Shaping a nanobody against a DUF4258 protein

The surface this nanobody covers is made largely of beta strands and adjoining loops, with hydrophobic side chains lying among charged ones. It belongs to a DUF4258 domain-containing protein from a Chloroflexota bacterium.

Target sequence: MRFRKLSRDRVVQVTTAPEEIISAKGERYFAQSRFREKGKEYLLRALVEKTKDKLIVVTVYPTSKVRKYWRGGPK

Starting nanobody: QVQLVESGGGLVQAGGSLRLSCAASGRTSSILSMGWFRQAQGKEREFVATINTILGSTYYTNSVKGRFTISRDDATNTVYLQMNSLKPEDTAIYYCAAIAGSTRPYDTREENFDYWGQGTQVTVSS

The two are predicted to dock like this:
Amino acid sequence: MRFRKLSRDRVVQVTTAPEEIISAKGERYFAQSRFREKGKEYLLRALVEKTKDKLIVVTVYPTSKVRKYWRGGPK
Amino acid sequence: QVQLVESGGGLVQAGGSLRLSCAASGRTSSILSMGWFRQAQGKEREFVATINTILGSTYYTNSVKGRFTISRDDATNTVYLQMNSLKPEDTAIYYCAAIAGSTRPYDTREENFDYWGQGTQVTVSS
């Protein structure tokens, strides 16, 4: 699954208004949102790196492995 | 782990201002959100304000909107609460709190905050 099939609107939404943010190693974080396409649920994950001035988008990819990566928030 | 230390509380006249600080130390790169809660005598602890440390977005409880401003200095891992136009109803112990590991863009429910400071007293006299 390649980025060229992702809508620009979904990429902008996940990087600016994600459903969930998860810390990764170092100053990297996953910003992620669930979405549905043709009746199937996916998770769009953006790996971002925080610098002093900005967030840098390292990569964005969808996955069908929603349960593996979705934390559901607290509780 | 993470330690949070509040400072800046005290006694102030109604209409006055105070600035609270919360310094985070320890494994601070895991912190995704910081915020303030308050507890008046005889009441449950209530949400005041939060800031997302990644997105920079802020959220406030209605009773403090326009009067309180939360901000963050990323270099020092310190969050501030600027409290203006203070009212006697703002009298409370103010607690700094943080979410680590994972979070929604903002969260106002105290059970979702992982780390807590010891609190600092704010007393607003009429």

All structures and binding outcomes here are computed predictions, not measurements. Numbering runs sequentially along each chain and follows no antibody scheme. Mutations are always in the binder, and each mutant is compared with the working design, the best so far.

Is Tyr106Gly + Asn112Arg beneficial, detrimental or neutral? Both sit in the binder's CDR3 loop, where Tyr106 has no lasting contact and Asn112 grazes target Lys75. The prediction is beneficial, and this becomes the working design. Arg112 rests against target Pro74, while Gly106 makes no stable contact. Either the new packing or a more flexible loop could be responsible.

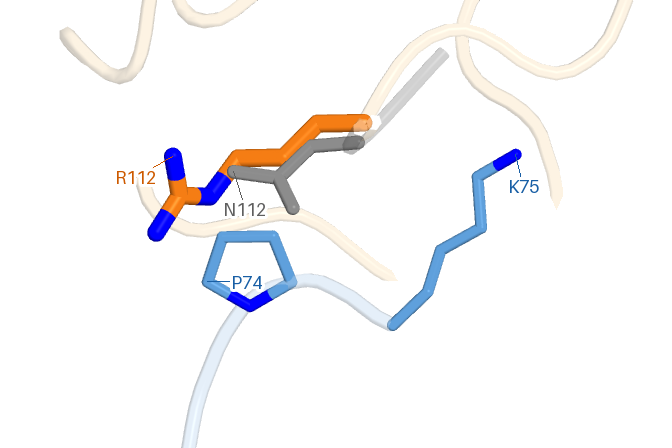
Asn112Arg beside target Pro74 and Lys75, with the old side chain gray, the new one orange and target residues blue. These views use one predicted model apiece and draw its polar contacts as dashes; a bond that most other predictions lack is treated as absent in the text.

Imagine Pro105Ser + Asp107Asn in CDR3, where Pro105 lies against target Glu20 and Ile21 and Asp107 brushes target Pro74. How would affinity compare? It is predicted to be lower, so the pair is dropped. Ser105 hydrogen-bonds to the backbone of target Pro18 and Glu19, and Asn107 remains peripheral. The new bonds may not repay the loss of proline's packing and rigidity.

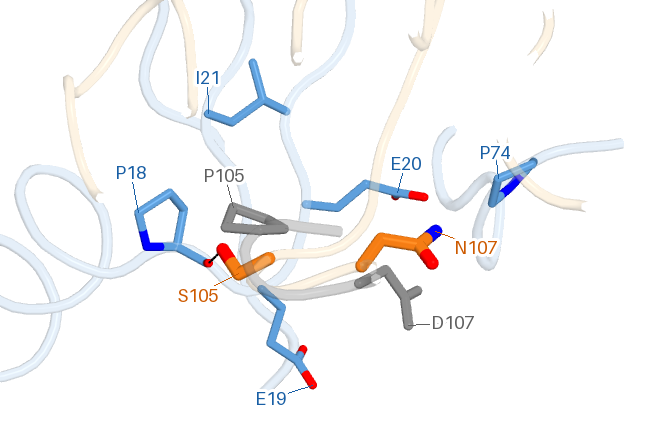
Pro105Ser + Asp107Asn with target Pro18, Glu19, Glu20, Ile21 and Pro74.

Does Leu55Phe + Thr103Val + Pro105Glu hold the target as well as before? In CDR2, binder Leu55 touches target Pro18 and Ile21. In CDR3, Thr103 pairs backbones with target Ile21, and Pro105 meets target Glu20 and Ile21. The modelled hold is better still, and all three mutations are carried forward. Phe55 spreads across target Thr15, Thr16, Pro18, Ile21, Ala31 and Leu55. Val103 keeps the backbone bond and adds packing against target Ile21, while Glu105 lies along target Glu19, backbone bonded to backbone. An aromatic ring plausibly fills the mostly hydrophobic patch better, though no mutation earns the credit alone.

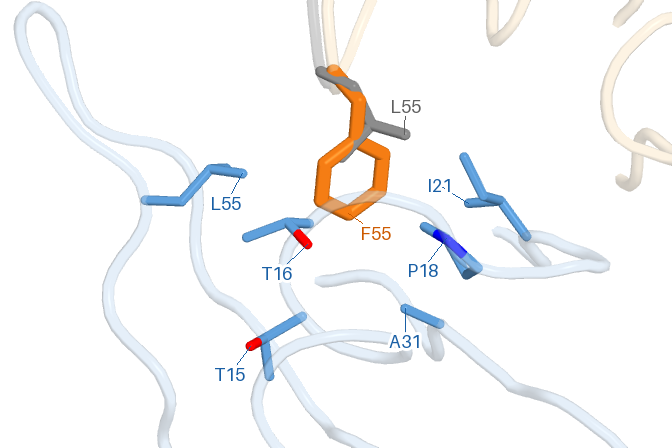
Leu55Phe among target Thr15, Thr16, Pro18, Ile21, Ala31 and Leu55.

Would Ser30Tyr bind better or worse? This CDR1 serine has a backbone hydrogen bond with target Ser23. Predicted binding is about the same, and the working design stays. Tyr30 leans on target Ser23 instead, apparently an even trade.

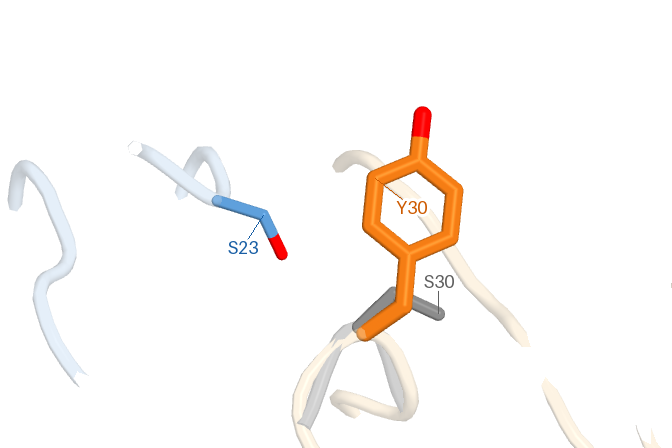
Ser30Tyr beside target Ser23.

Is Asn52Ser + Thr53Ser an improvement? In CDR2, Asn52 only skims target Ile21, and Thr53 has a backbone hydrogen bond with target Lys50. It is a predicted step backward and is set aside. Both serines preserve those interactions, so the contacts do not explain the decline.

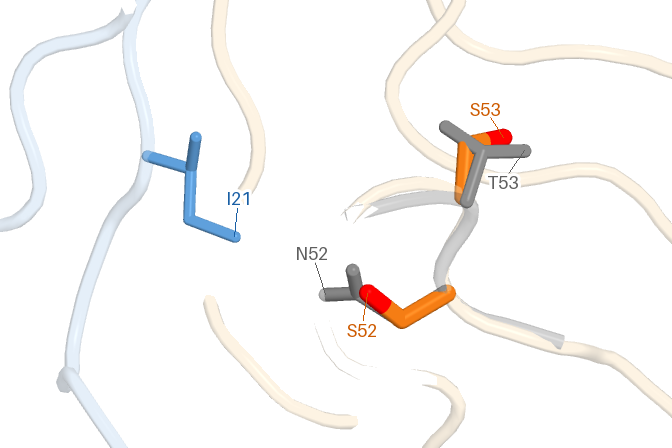
Asn52Ser + Thr53Ser near target Ile21.

Would you call Leu32His + Ile54Tyr + Ser102Ala beneficial, detrimental or neutral? Binder Leu32 and Ile54 both cover target Ile21 and Tyr29, Ile54 also reaches target Leu55, and Ser102 touches target Ile22 and Arg71. The set is computed to be strongly detrimental and is discarded. The mutant cannot be placed reliably on the target. Polar rings may suit the hydrophobic patch poorly, but their effects cannot be separated from the alanine's.

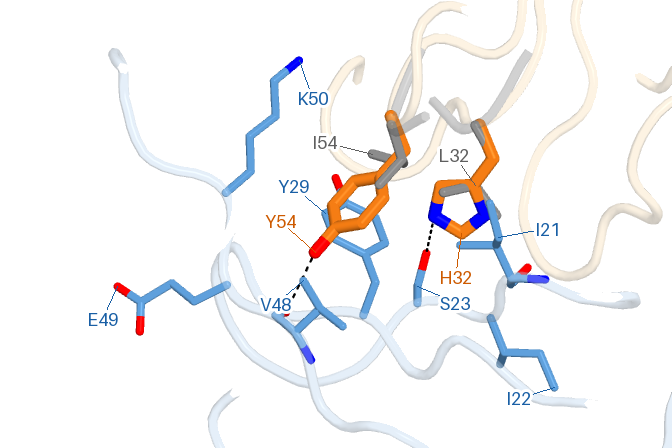
Leu32His + Ile54Tyr with target residues including Ile21, Ile22, Tyr29 and Lys50.

Does the binder hold on as well with Ser29Val + Ser30Leu + Glu105Lys? The serines make backbone hydrogen bonds with target Tyr29 and Ser23 respectively, and Glu105 pairs with target Glu19. No, the predicted hold is far weaker, and the mutant is dropped. Val29 loses contact, Leu30 settles against target Glu27 and Tyr29, and Lys105 keeps only the backbone bond, forming no salt bridge with target Glu19. Binder Leu32 and Ile54 also change partners, suggesting a disturbed fit across CDR1 and CDR2.

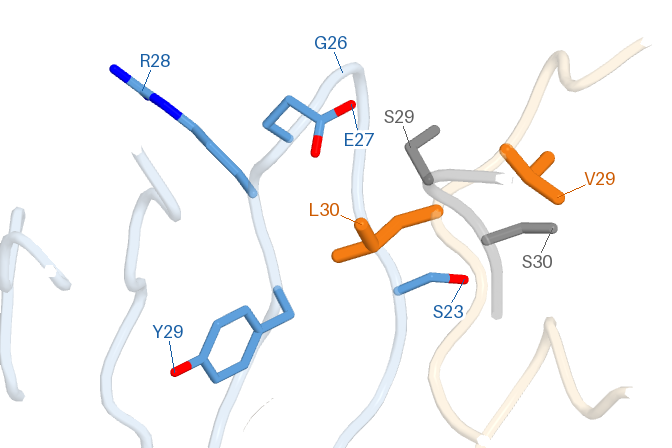
Ser29Val + Ser30Leu with target Ser23, Gly26, Glu27, Arg28 and Tyr29.

Would Ser29Gly + Phe55Trp + Glu105Asp bind better or worse? Binder Ser29 bonds to target Tyr29, Phe55 covers the patch around target Ile21, and Glu105 lies along target Glu19. Binding is predicted to be much worse, so none is kept. Gly29 loses its bond, and Asp105 retains only backbone pairing. Trp55 reaches target Val48 and bonds to the backbone of target Thr15, but binder Ile54 and Val103 stop packing against target Ile21. The larger ring may crowd its neighbors, although the other losses could matter as much.

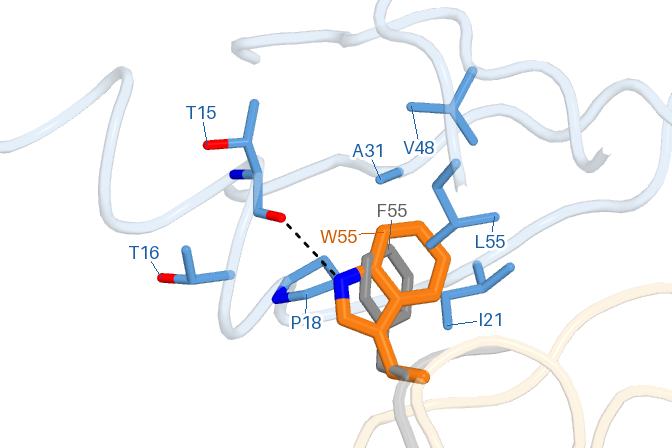
Phe55Trp among target Thr15, Thr16, Pro18, Ile21, Ala31, Val48 and Leu55.

Is Asp107Thr, at a CDR3 position with no lasting target contact, an improvement? Yes, predicted binding improves, and this becomes the working design. Thr107 nestles against target Lys75. Its neighbors join in: binder Glu105 and Thr108 gain backbone hydrogen bonds with that lysine, and binder Arg109 meets target Pro74. Threonine favors extended backbones, which may help align CDR3 with the end of the target chain.

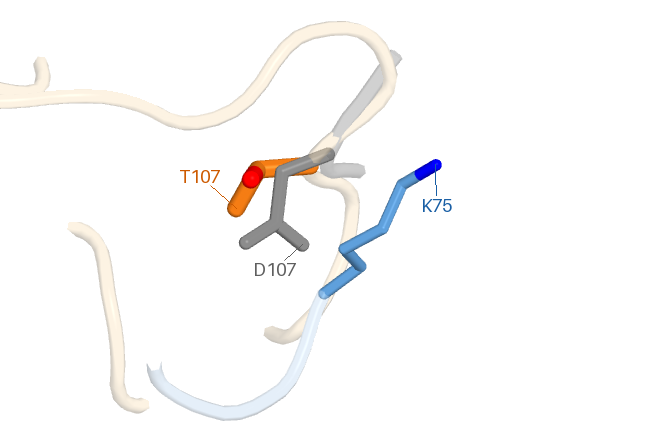
Asp107Thr beside target Lys75.

Is Asn52Trp + Glu105Trp beneficial, detrimental or neutral? Binder Asn52 grazes target Ile21, while Glu105 contacts target Glu19 and Lys75. The prediction is detrimental, and the working design stands. Trp52 gains packing with target Pro18 and Ile21, and Trp105 keeps the glutamate's contacts. However, binder Ile54 loses target Ile21, so the added bulk may displace a useful contact.

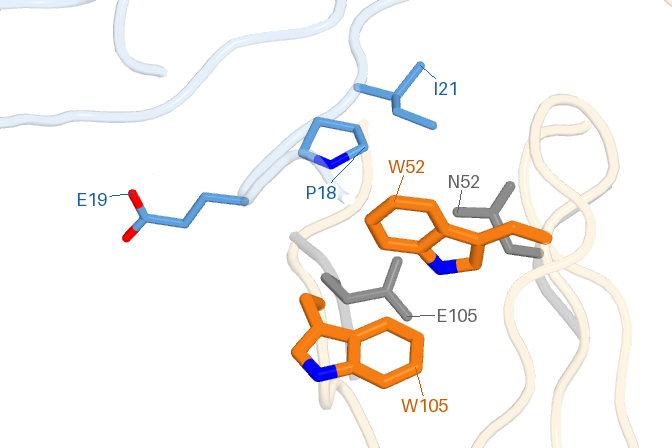
Asn52Trp + Glu105Trp with target Pro18, Glu19 and Ile21.

Picture Ser29Arg + Ile54Val + Glu105Tyr. Binder Ser29 bonds to target Tyr29, Ile54 covers target Ile21, Tyr29 and Leu55, and Glu105 links target Glu19 and Lys75. How would affinity compare? Computed affinity is far lower, and the set is rejected. Arg29 forms a salt bridge with target Glu27, and Tyr105 spreads over target Ala17, Pro18, Glu19 and Ile21. Yet the shorter Val54 misses target Ile21, binder positions 29 and 30 lose their backbone bonds, and Thr107 leaves target Lys75. These losses seem to outweigh the gains.

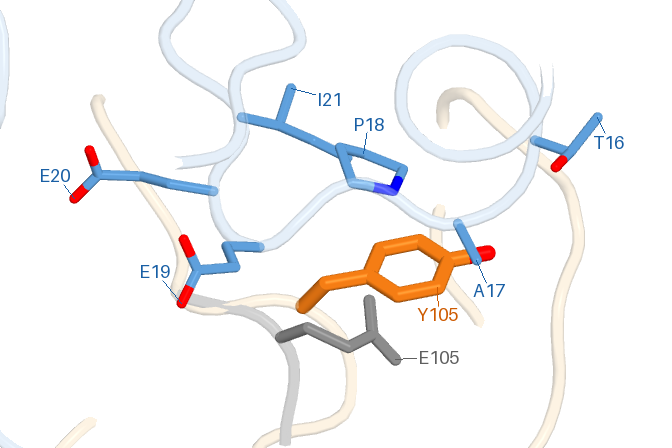
Glu105Tyr beside the target stretch from Thr16 to Ile21.

Does Ser30Arg + Gly106Asp hold on as well as before? Binder Ser30 has its backbone bond with target Ser23, and Gly106 brushes target Lys75. Yes, the modelled hold is about equal, so the working design is unchanged. Arg30 keeps the bond and adds packing, Asp106 stays marginal, and binder Glu105 gains a salt bridge with target Lys75. Such charge pairs may add little when water competes for them.

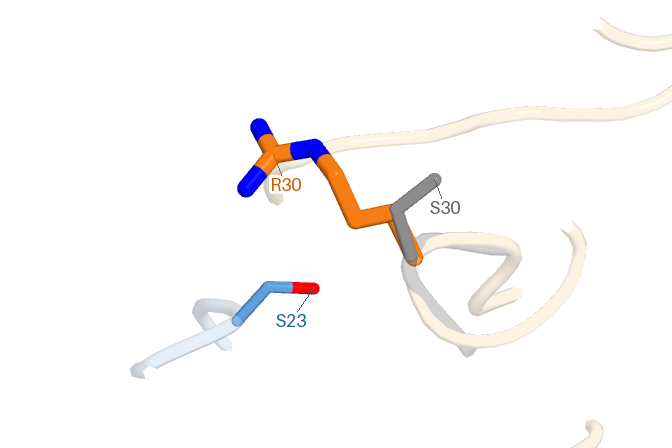
Ser30Arg beside target Ser23.

Would Val103Ile bind better or worse? This CDR3 valine pairs backbones with target Ile21. Predicted binding is worse, so valine stays. Ile103 keeps the bond and presses on target Ile21, while binder Ile54 loses its contact there. The extra carbon probably competes for space with CDR2.

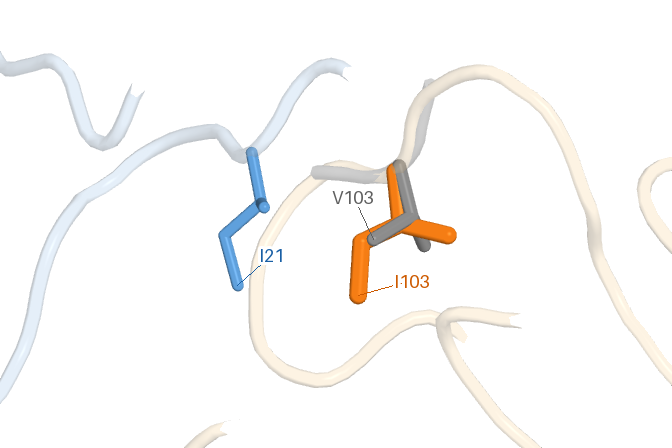
Val103Ile beside target Ile21.

Is Gly101Ser an improvement? The CDR3 glycine shares a backbone hydrogen bond with target Ser23. No, it is a large predicted step backward, and glycine is retained. Ser101 keeps that bond, and binder Arg104 gains a salt bridge with target Glu19, but binder Thr108 and Arg109 lose their backbone pairing with target Lys75. Glycine may permit a loop shape that serine strains.

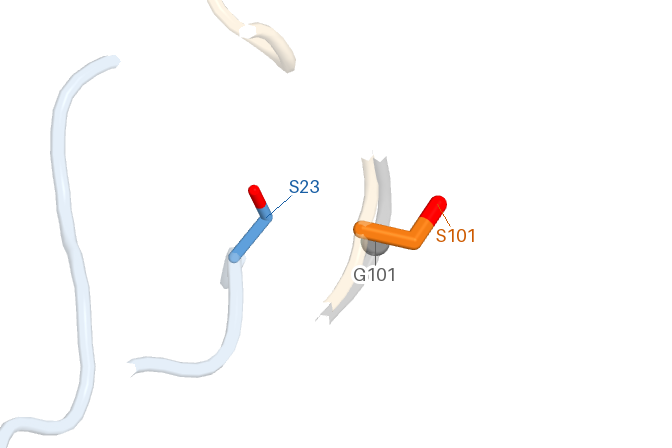
Gly101Ser beside target Ser23.

Is Ser102Asp beneficial, detrimental or neutral, given that this CDR3 serine sits against target Ile22 and Arg71? It is predicted to be strongly detrimental and is not kept. Asp102 forms a salt bridge with target Arg71 and bonds to the backbone of target Ser23. Meanwhile, binder Ser30 and Gly101 lose their bonds to that serine, and Ile54 loses target Ile21. A charge beside a hydrophobic side chain may be costly to bury, and it appears to disrupt the existing bonds.

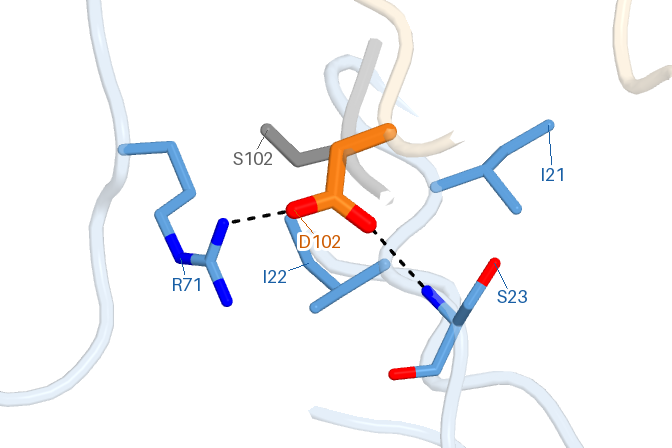
Ser102Asp with target Ile21, Ile22, Ser23 and Arg71.

Suppose the only change is Arg109Pro, at a CDR3 residue that lies against target Pro74 and Lys75 and pairs backbones with the latter. How would affinity compare? Expected affinity is far lower, so arginine stays. No dependable binding arrangement emerges. Proline lacks an amide hydrogen and restricts the backbone, either of which could break the pairing.

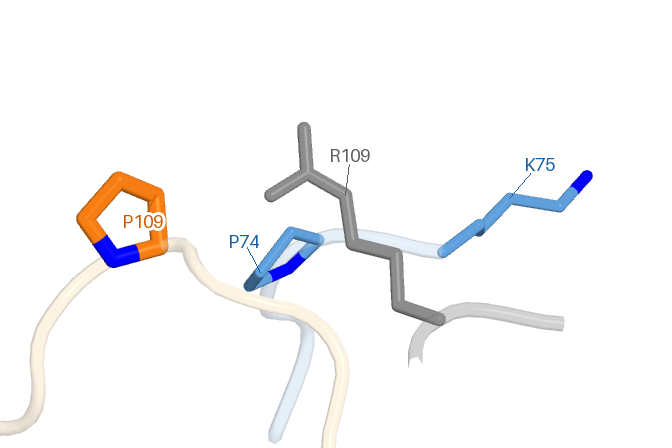
Arg109Pro, laid onto the working design's pose, with target Pro74 and Lys75.

Does Ser30Ala + Leu32Glu + Gly106Lys keep its hold? Binder Ser30 bonds to target Ser23, Leu32 covers target Ile21 and Tyr29, and Gly106 skims target Lys75. No, the predicted hold is much weaker, and the mutant is discarded. Its position on the target is uncertain. Putting glutamate on a hydrophobic patch is a likely cause, though that change is not tested alone.

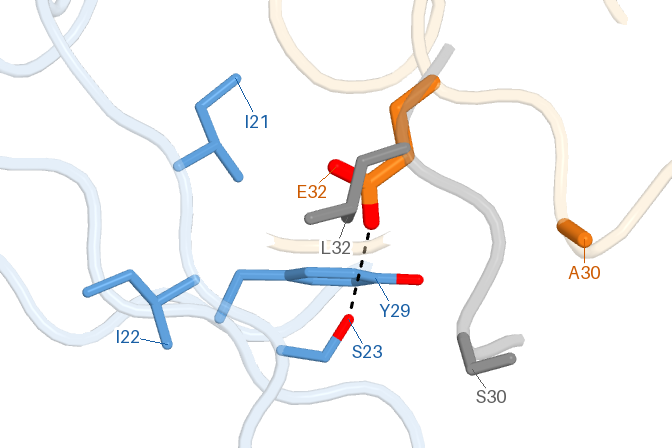
Ser30Ala + Leu32Glu with target Ile21, Ile22, Ser23 and Tyr29.

Would Ile31Val + Thr107Asp bind better or worse? In CDR1, Ile31 has no stable target contact, while Thr107 in CDR3 rests on target Lys75. Modelled binding is worse, and the pair is dropped. Neither new residue engages the target, and binder Glu105 and Thr108 lose their bonds to target Lys75. This mirrors the earlier gain from Asp107Thr, pointing to position 107 as the likely cause.

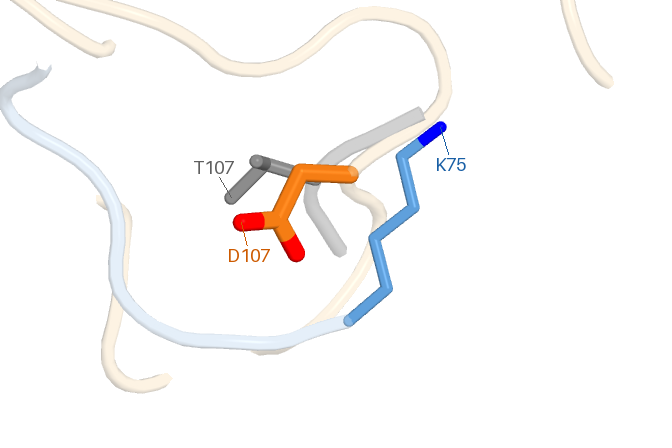
Thr107Asp beside target Lys75.

The best design overall carries Leu55Phe + Thr103Val + Pro105Glu + Tyr106Gly + Asp107Thr + Asn112Arg. It is predicted to bind far better than the starting nanobody, with a confidently modelled interface.

Final sequence: QVQLVESGGGLVQAGGSLRLSCAASGRTSSILSMGWFRQAQGKEREFVATINTIFGSTYYTNSVKGRFTISRDDATNTVYLQMNSLKPEDTAIYYCAAIAGSVREGTTREERFDYWGQGTQVTVSS

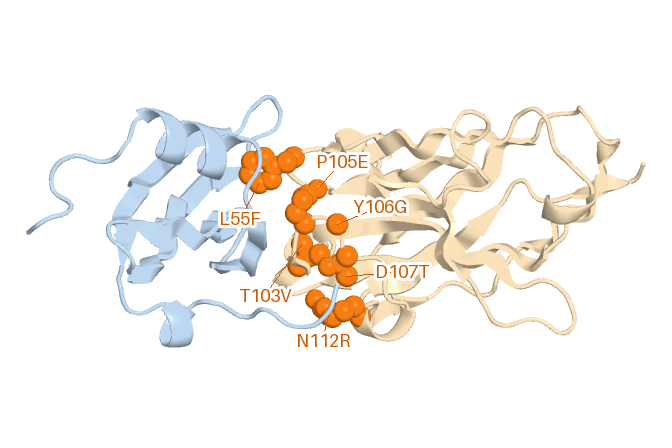
The final complex, with the target pale blue, the binder pale orange and side chains that differ from the start as orange spheres.

For this target, the predictions favor closely fitted hydrophobic cover around target Ile21 and Tyr29, supplied by binder Leu32, Ile54 and Phe55. They also favor a CDR3 that pairs backbones in two places: binder Gly101, Val103 and Glu105 with target Ser23, Ile21 and Glu19, and binder Thr108 and Arg109 with target Lys75. Single mutations support glycine at 101, a small neutral serine at 102, valine over isoleucine at 103, threonine over aspartate at 107 and arginine over proline at 109. Support for the binder's Ser29, Leu32, Ile54, Phe55 and Glu105 comes from combined mutations and is less certain, while position 30 tolerates tyrosine or arginine.

The predictions argue against putting charge on the hydrophobic patch, adding bulk that displaces binder Ile54 from target Ile21, or disturbing the backbone pairing of CDR3, even in exchange for a new salt bridge.